Scientist: The target is flagellar protein FlbD from Geomicrobium: MIPLTRLDGQPFYLQLVHIVTVEELPDTTITLVGNRKLVVRESLHEVNEAIEAKLMMYGVAAASKQEEDV

The starting minibinder is: SEKKENKKFLAKLRKILKRMYGGKDIPIPKHIVINKISPKVRKELIALFEKRAKKIKDKEKKAYLETAADAIKNAKPGTKKSLFFPYLLLLLQ

All binding effects here are estimated from modeled structures, without experimental testing.

What does P86N do? The binder's proline, in helix 4, rests against target L55.

Colleague: Predicted affinity rises sharply, making this mutant the incumbent. N86 keeps the L55 contact, touches target L16 and hydrogen-bonds to its backbone. Binder L90 also reaches target L16 and V17, and binder H31 bonds to target N48. Asparagine can donate hydrogen bonds where proline cannot, which probably helps seat the helix.

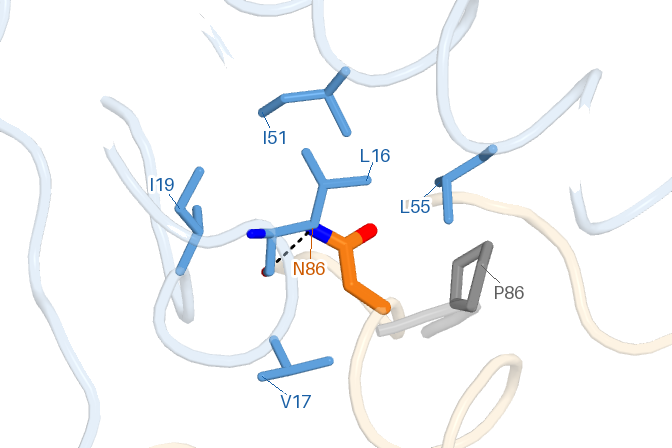
P86N beside target L16, V17, I19, I51 and L55, with the old side chain gray, the new one orange and target residues blue. These views use one predicted model apiece and draw its polar contacts as dashes; the text goes by what most predictions agree on, which may be fewer bonds.

Scientist: What about E60S, K81Y and Y87V? Binder E60 grazes target H18 and V33, K81 touches target T21 and salt-bridges to E23, and Y87 meets target V17.

Colleague: This mutant comes out behind in the prediction. The pose shifts, Y81 trades the salt bridge for a hydrogen bond, and V87 contacts target L16 and L55. Losing the charge pair may matter, but no substitution is isolated.

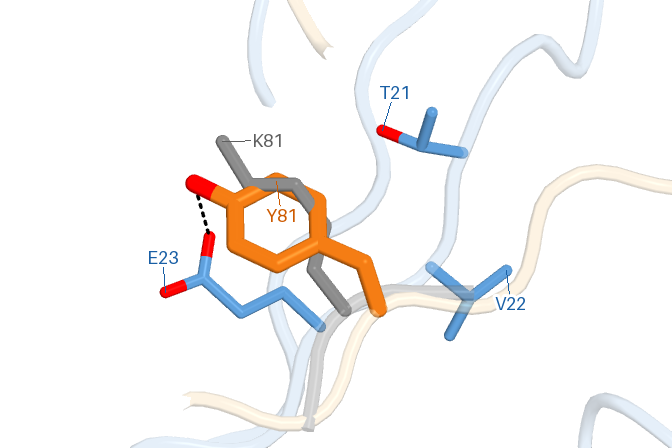
K81Y beside target T21, V22 and E23.

Scientist: And K30G, L83Q and L91R? Binder K30 lies against target E52 and L55, L83 against V20 and T21, and L91 against V17.

Colleague: Predicted affinity falls. G30 and Q83 only brush the target, R91 has no lasting contact, and the binder shifts, losing N86's hydrogen bond. Reduced nonpolar packing at several sites is a plausible cause.

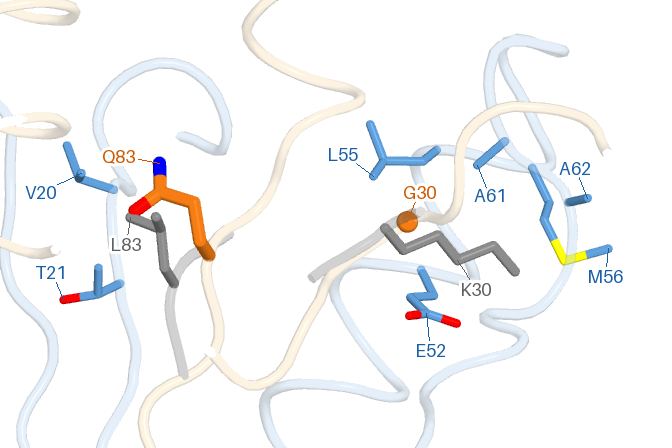
K30G and L83Q with target V20, T21, E52 and L55.

Scientist: How do E60D, D70Q and L91F fare? Binder E60 is peripheral, D70 hydrogen-bonds to target N35, and L91 touches target V17.

Colleague: They come out behind in the prediction. F91 still meets V17, but binder Q70 and T67 both lose contact with N35. Helix 3 may be held less well, though the substitutions' effects cannot be separated.

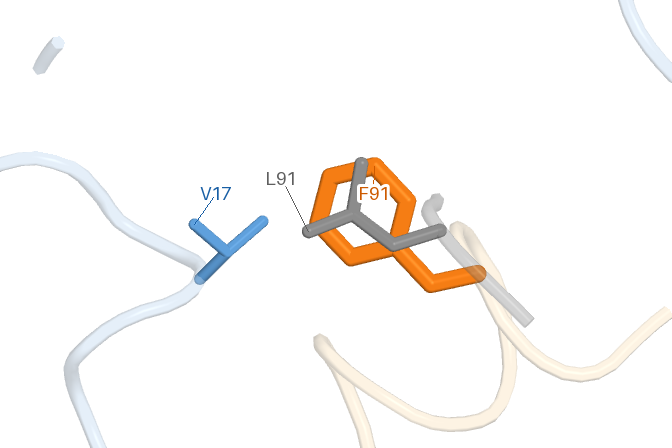
L91F beside target V17.

Scientist: Consider A68I, A71I and F84G. The binder's alanines skim target V20 and T21. F84, in strand 2, sits against target V22, N48 and I51 and pairs its backbone with V20.

Colleague: Predicted affinity falls steeply, and no reliable bound arrangement emerges. Glycine removes the ring and may loosen the strand, while the isoleucines could crowd the interface. Either or both could be responsible.

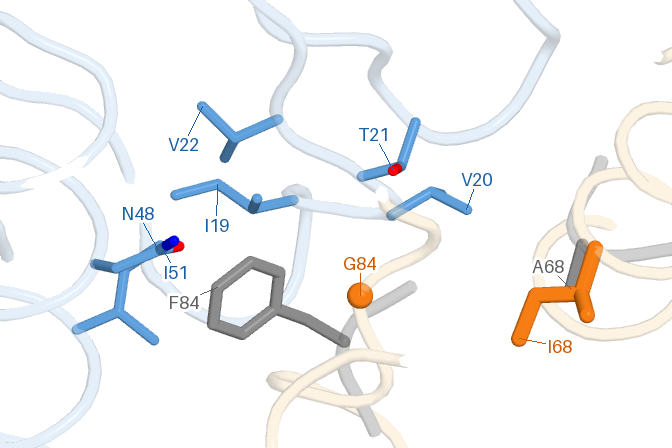
F84G and A68I with target V20, V22, N48 and I51.

Scientist: What does K30I do alone, where the binder's loop meets target E52 and L55?

Colleague: It comes out level in the prediction, so the incumbent stays. I30 touches the same pair, although binder H31 loses its bond to target N48. Isoleucine apparently stands in for lysine's hydrocarbon stem.

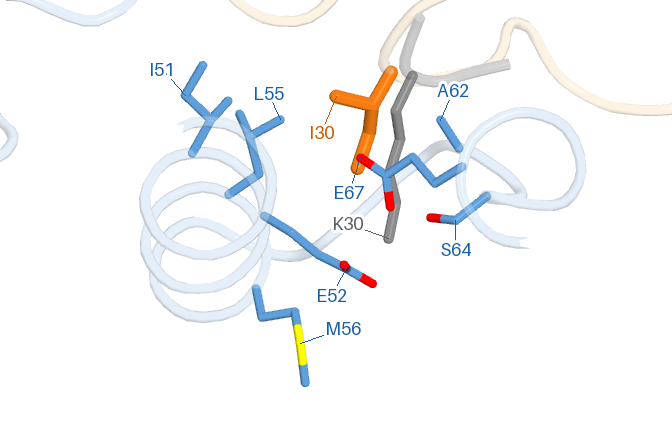
K30I near target I51, E52, L55 and M56.

Scientist: And F84H, changing the binder ring that lies against target V22, N48 and I51?

Colleague: It comes out ahead in the prediction and becomes the incumbent. H84 keeps those contacts and the backbone pairing, adds target I19 and T21, and hydrogen-bonds to N48. Binder S82 gains bonds to V22 and N48, while H31 loses its own. A ring that both packs and hydrogen-bonds seems to suit this partly polar site.

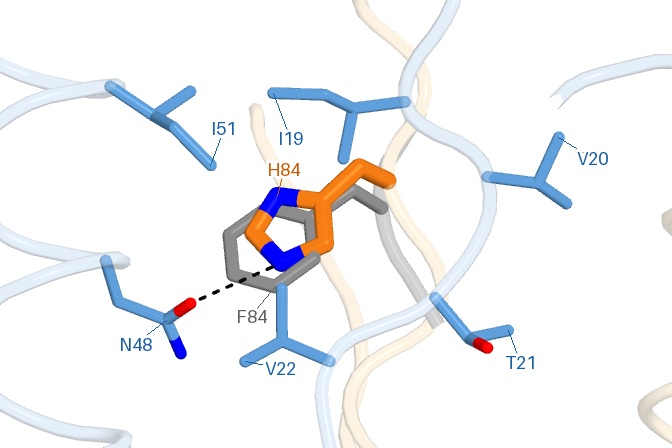
F84H among target I19, T21, V22, N48 and I51.

Scientist: How does K30I fare alongside H84? Binder K30 now touches target E52, L55 and A62, with a salt bridge to E52.

Colleague: Predicted affinity holds steady, and lysine stays. I30 contacts E52 and L55 without the salt bridge, suggesting that this charge pair adds little.

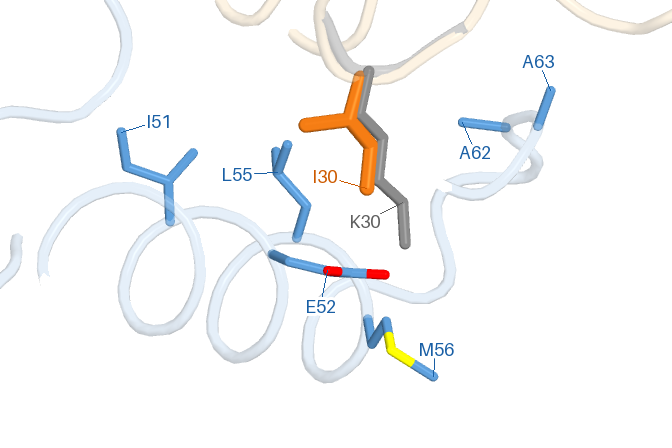
K30I near target E52, L55, A62 and A63.

Scientist: What about D70E, lengthening the binder side chain that hydrogen-bonds to target N35?

Colleague: It ties with the incumbent in the prediction and is not kept. E70 finds no stable partner, so that bond alone appears dispensable.

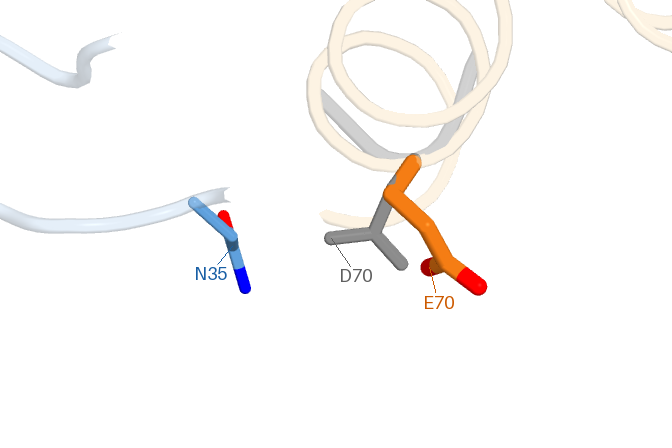
D70E beside target N35.

Scientist: Take K30I, H84F and L91N together. Binder K30 salt-bridges to target E52, H84 hydrogen-bonds to target N48, and L91 rests on target V17.

Colleague: Predicted affinity is about unchanged, so the incumbent stands. I30 and F84 still pack but lack those polar links, N91 only grazes V17, and binder H31 gains a bond to E52. Gains and losses may cancel.

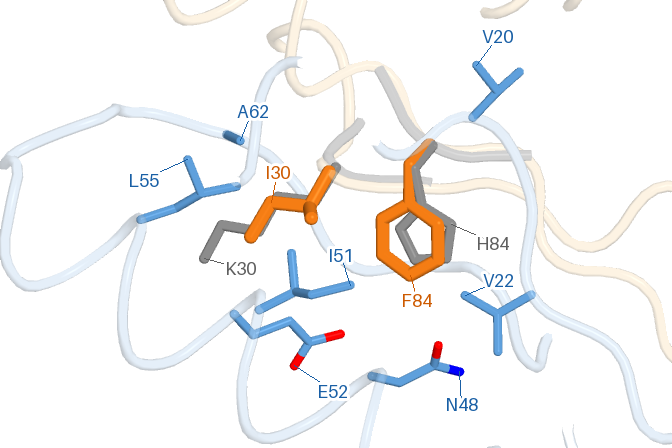
H84F and K30I with target V22, N48, I51, E52 and L55.

Scientist: And K30I and H84F with S82L? Binder K30 and H84 start with those same partners. S82, in strand 2, pairs backbones with target V22 and makes further hydrogen bonds to that backbone and N48.

Colleague: Predicted affinity rises, and all three substitutions enter the incumbent. L82 keeps the backbone pairing and lies against target L44 and N48. I30 and F84 pack at their usual sites, and binder H31 regains its bond to N48. Leucine's added nonpolar contact is the likeliest reason, though the previous mutant also differs at position 91, so S82L is not isolated.

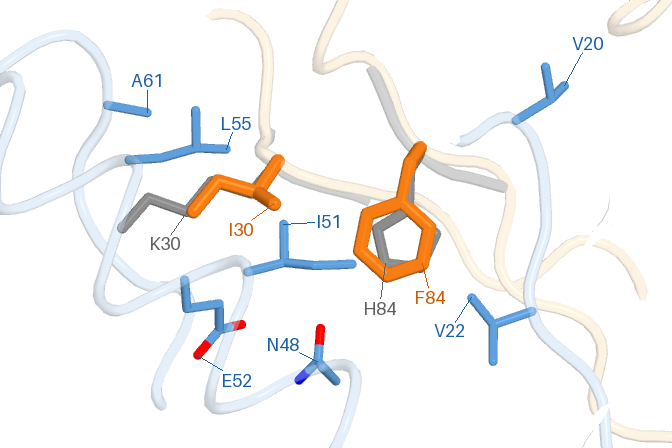
H84F and K30I with target V20, V22, N48, E52 and L55.

Scientist: What does K36H do? This binder loop lysine just brushes target E68.

Colleague: The prediction is level, and K36 remains. Histidine makes no persistent contact, so the position probably contributes little.

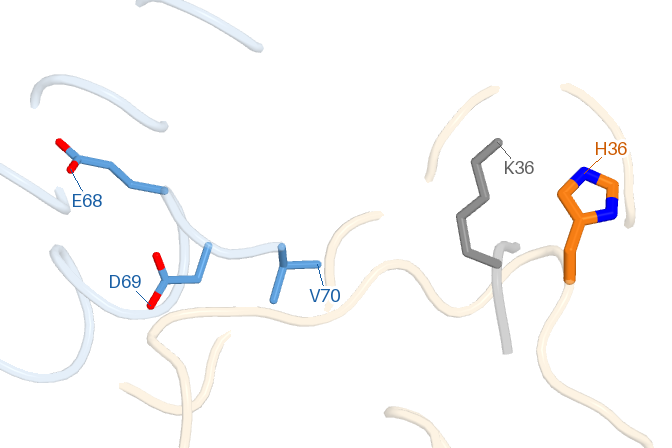
K36H near target E68, D69 and V70.

Scientist: And A71S, where the binder's helix 3 skims target T21?

Colleague: Predicted affinity hardly moves, so alanine stays. S71 only lightly touches target V20, T21 and T31, and is presumably small enough to fit.

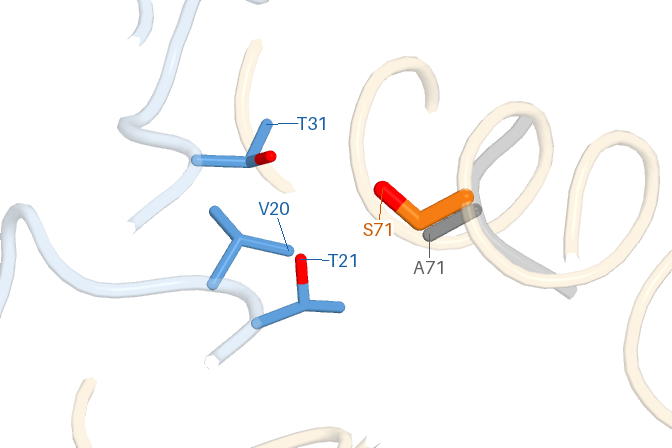
A71S near target V20, T21 and T31.

Scientist: How about Y64L, D70L and L89I? Binder Y64 covers target V20 and V33, D70 bonds to target N35, and L89 grazes target L55 and V60.

Colleague: That mutant comes out far behind in the prediction. L64 reaches only V33, L70 leans on N35 without bonding, and I89 loses touch. Binder T67, F84 and L90 also shed contacts. Since D70E loses the same bond harmlessly, removing the broad tyrosine ring is a reasonable suspect, though unproven.

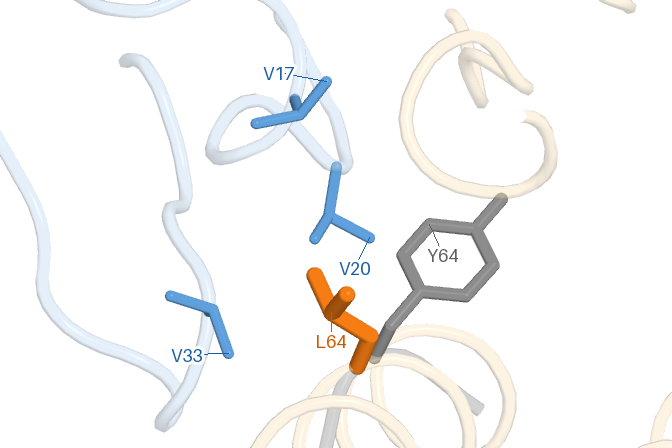
Y64L beside target V17, V20 and V33.

Scientist: What about I30V, trimming the binder side chain against target E52 and L55?

Colleague: The two come out even in the prediction, and I30 stays. Valine keeps both contacts, so the extra carbon seems unnecessary.

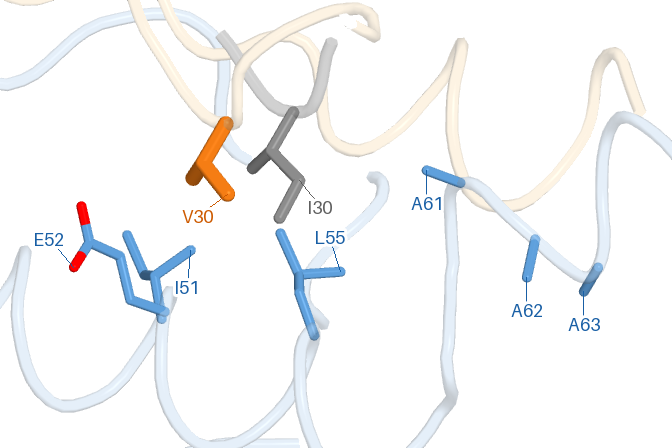
I30V near target I51, E52 and L55.

Scientist: And L90W? This leucine in the binder's helix 4 nestles among target L16, V17 and L55.

Colleague: Predicted affinity falls a long way. W90 keeps V17 and reaches target Y58 but gives up L16 and L55, while binder L91 loses V17. Tryptophan is probably too bulky for the space leucine fills.

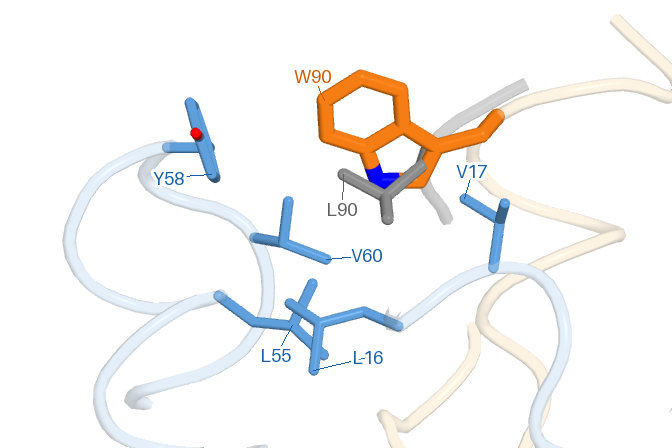
L90W among target L16, V17, L55 and Y58.

Scientist: Which design is best overall?

Colleague: The incumbent carrying K30I, S82L and P86N, with phenylalanine back at 84, which comes out far ahead of the start in the prediction: SEKKENKKFLAKLRKILKRMYGGKDIPIPIHIVINKISPKVRKELIALFEKRAKKIKDKEKKAYLETAADAIKNAKPGTKKLLFFNYLLLLLQ

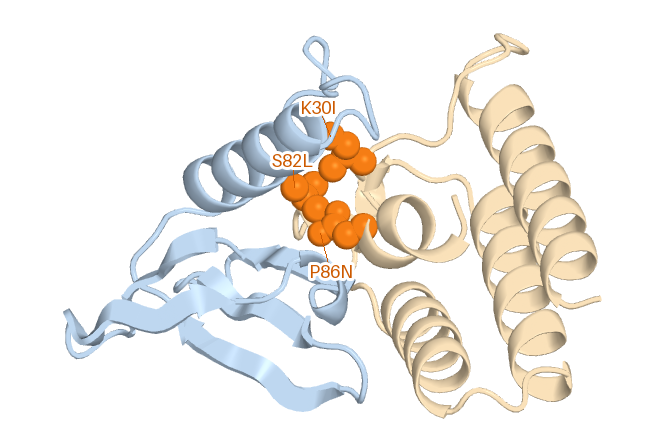
The final complex, with the target pale blue, the binder pale orange and side chains that differ from the start as orange spheres.

Scientist: So what does FlbD want from a binder?

Colleague: The predictions favor a binder strand paired with the backbone of target V20 and V22, surrounded by well-fitted, mostly nonpolar packing. On that strand they favor a ring at 84, phenylalanine or histidine, and probably leucine at 82 to reach target L44. In helix 4, the clearest preferences are asparagine at 86, bonding to the backbone of target L16, and leucine at 90.

Combined substitutions suggest, less firmly, keeping binder Y64 over target V20 and V33, L83 against V20 and T21, and K81 paired with target E23. Binder position 30 accepts lysine, isoleucine or valine, and 36, 70 and 71 tolerate the modest changes tried singly. The predictions argue against proline at 86, tryptophan at 90, and combinations that strip the ring from 64 or 84.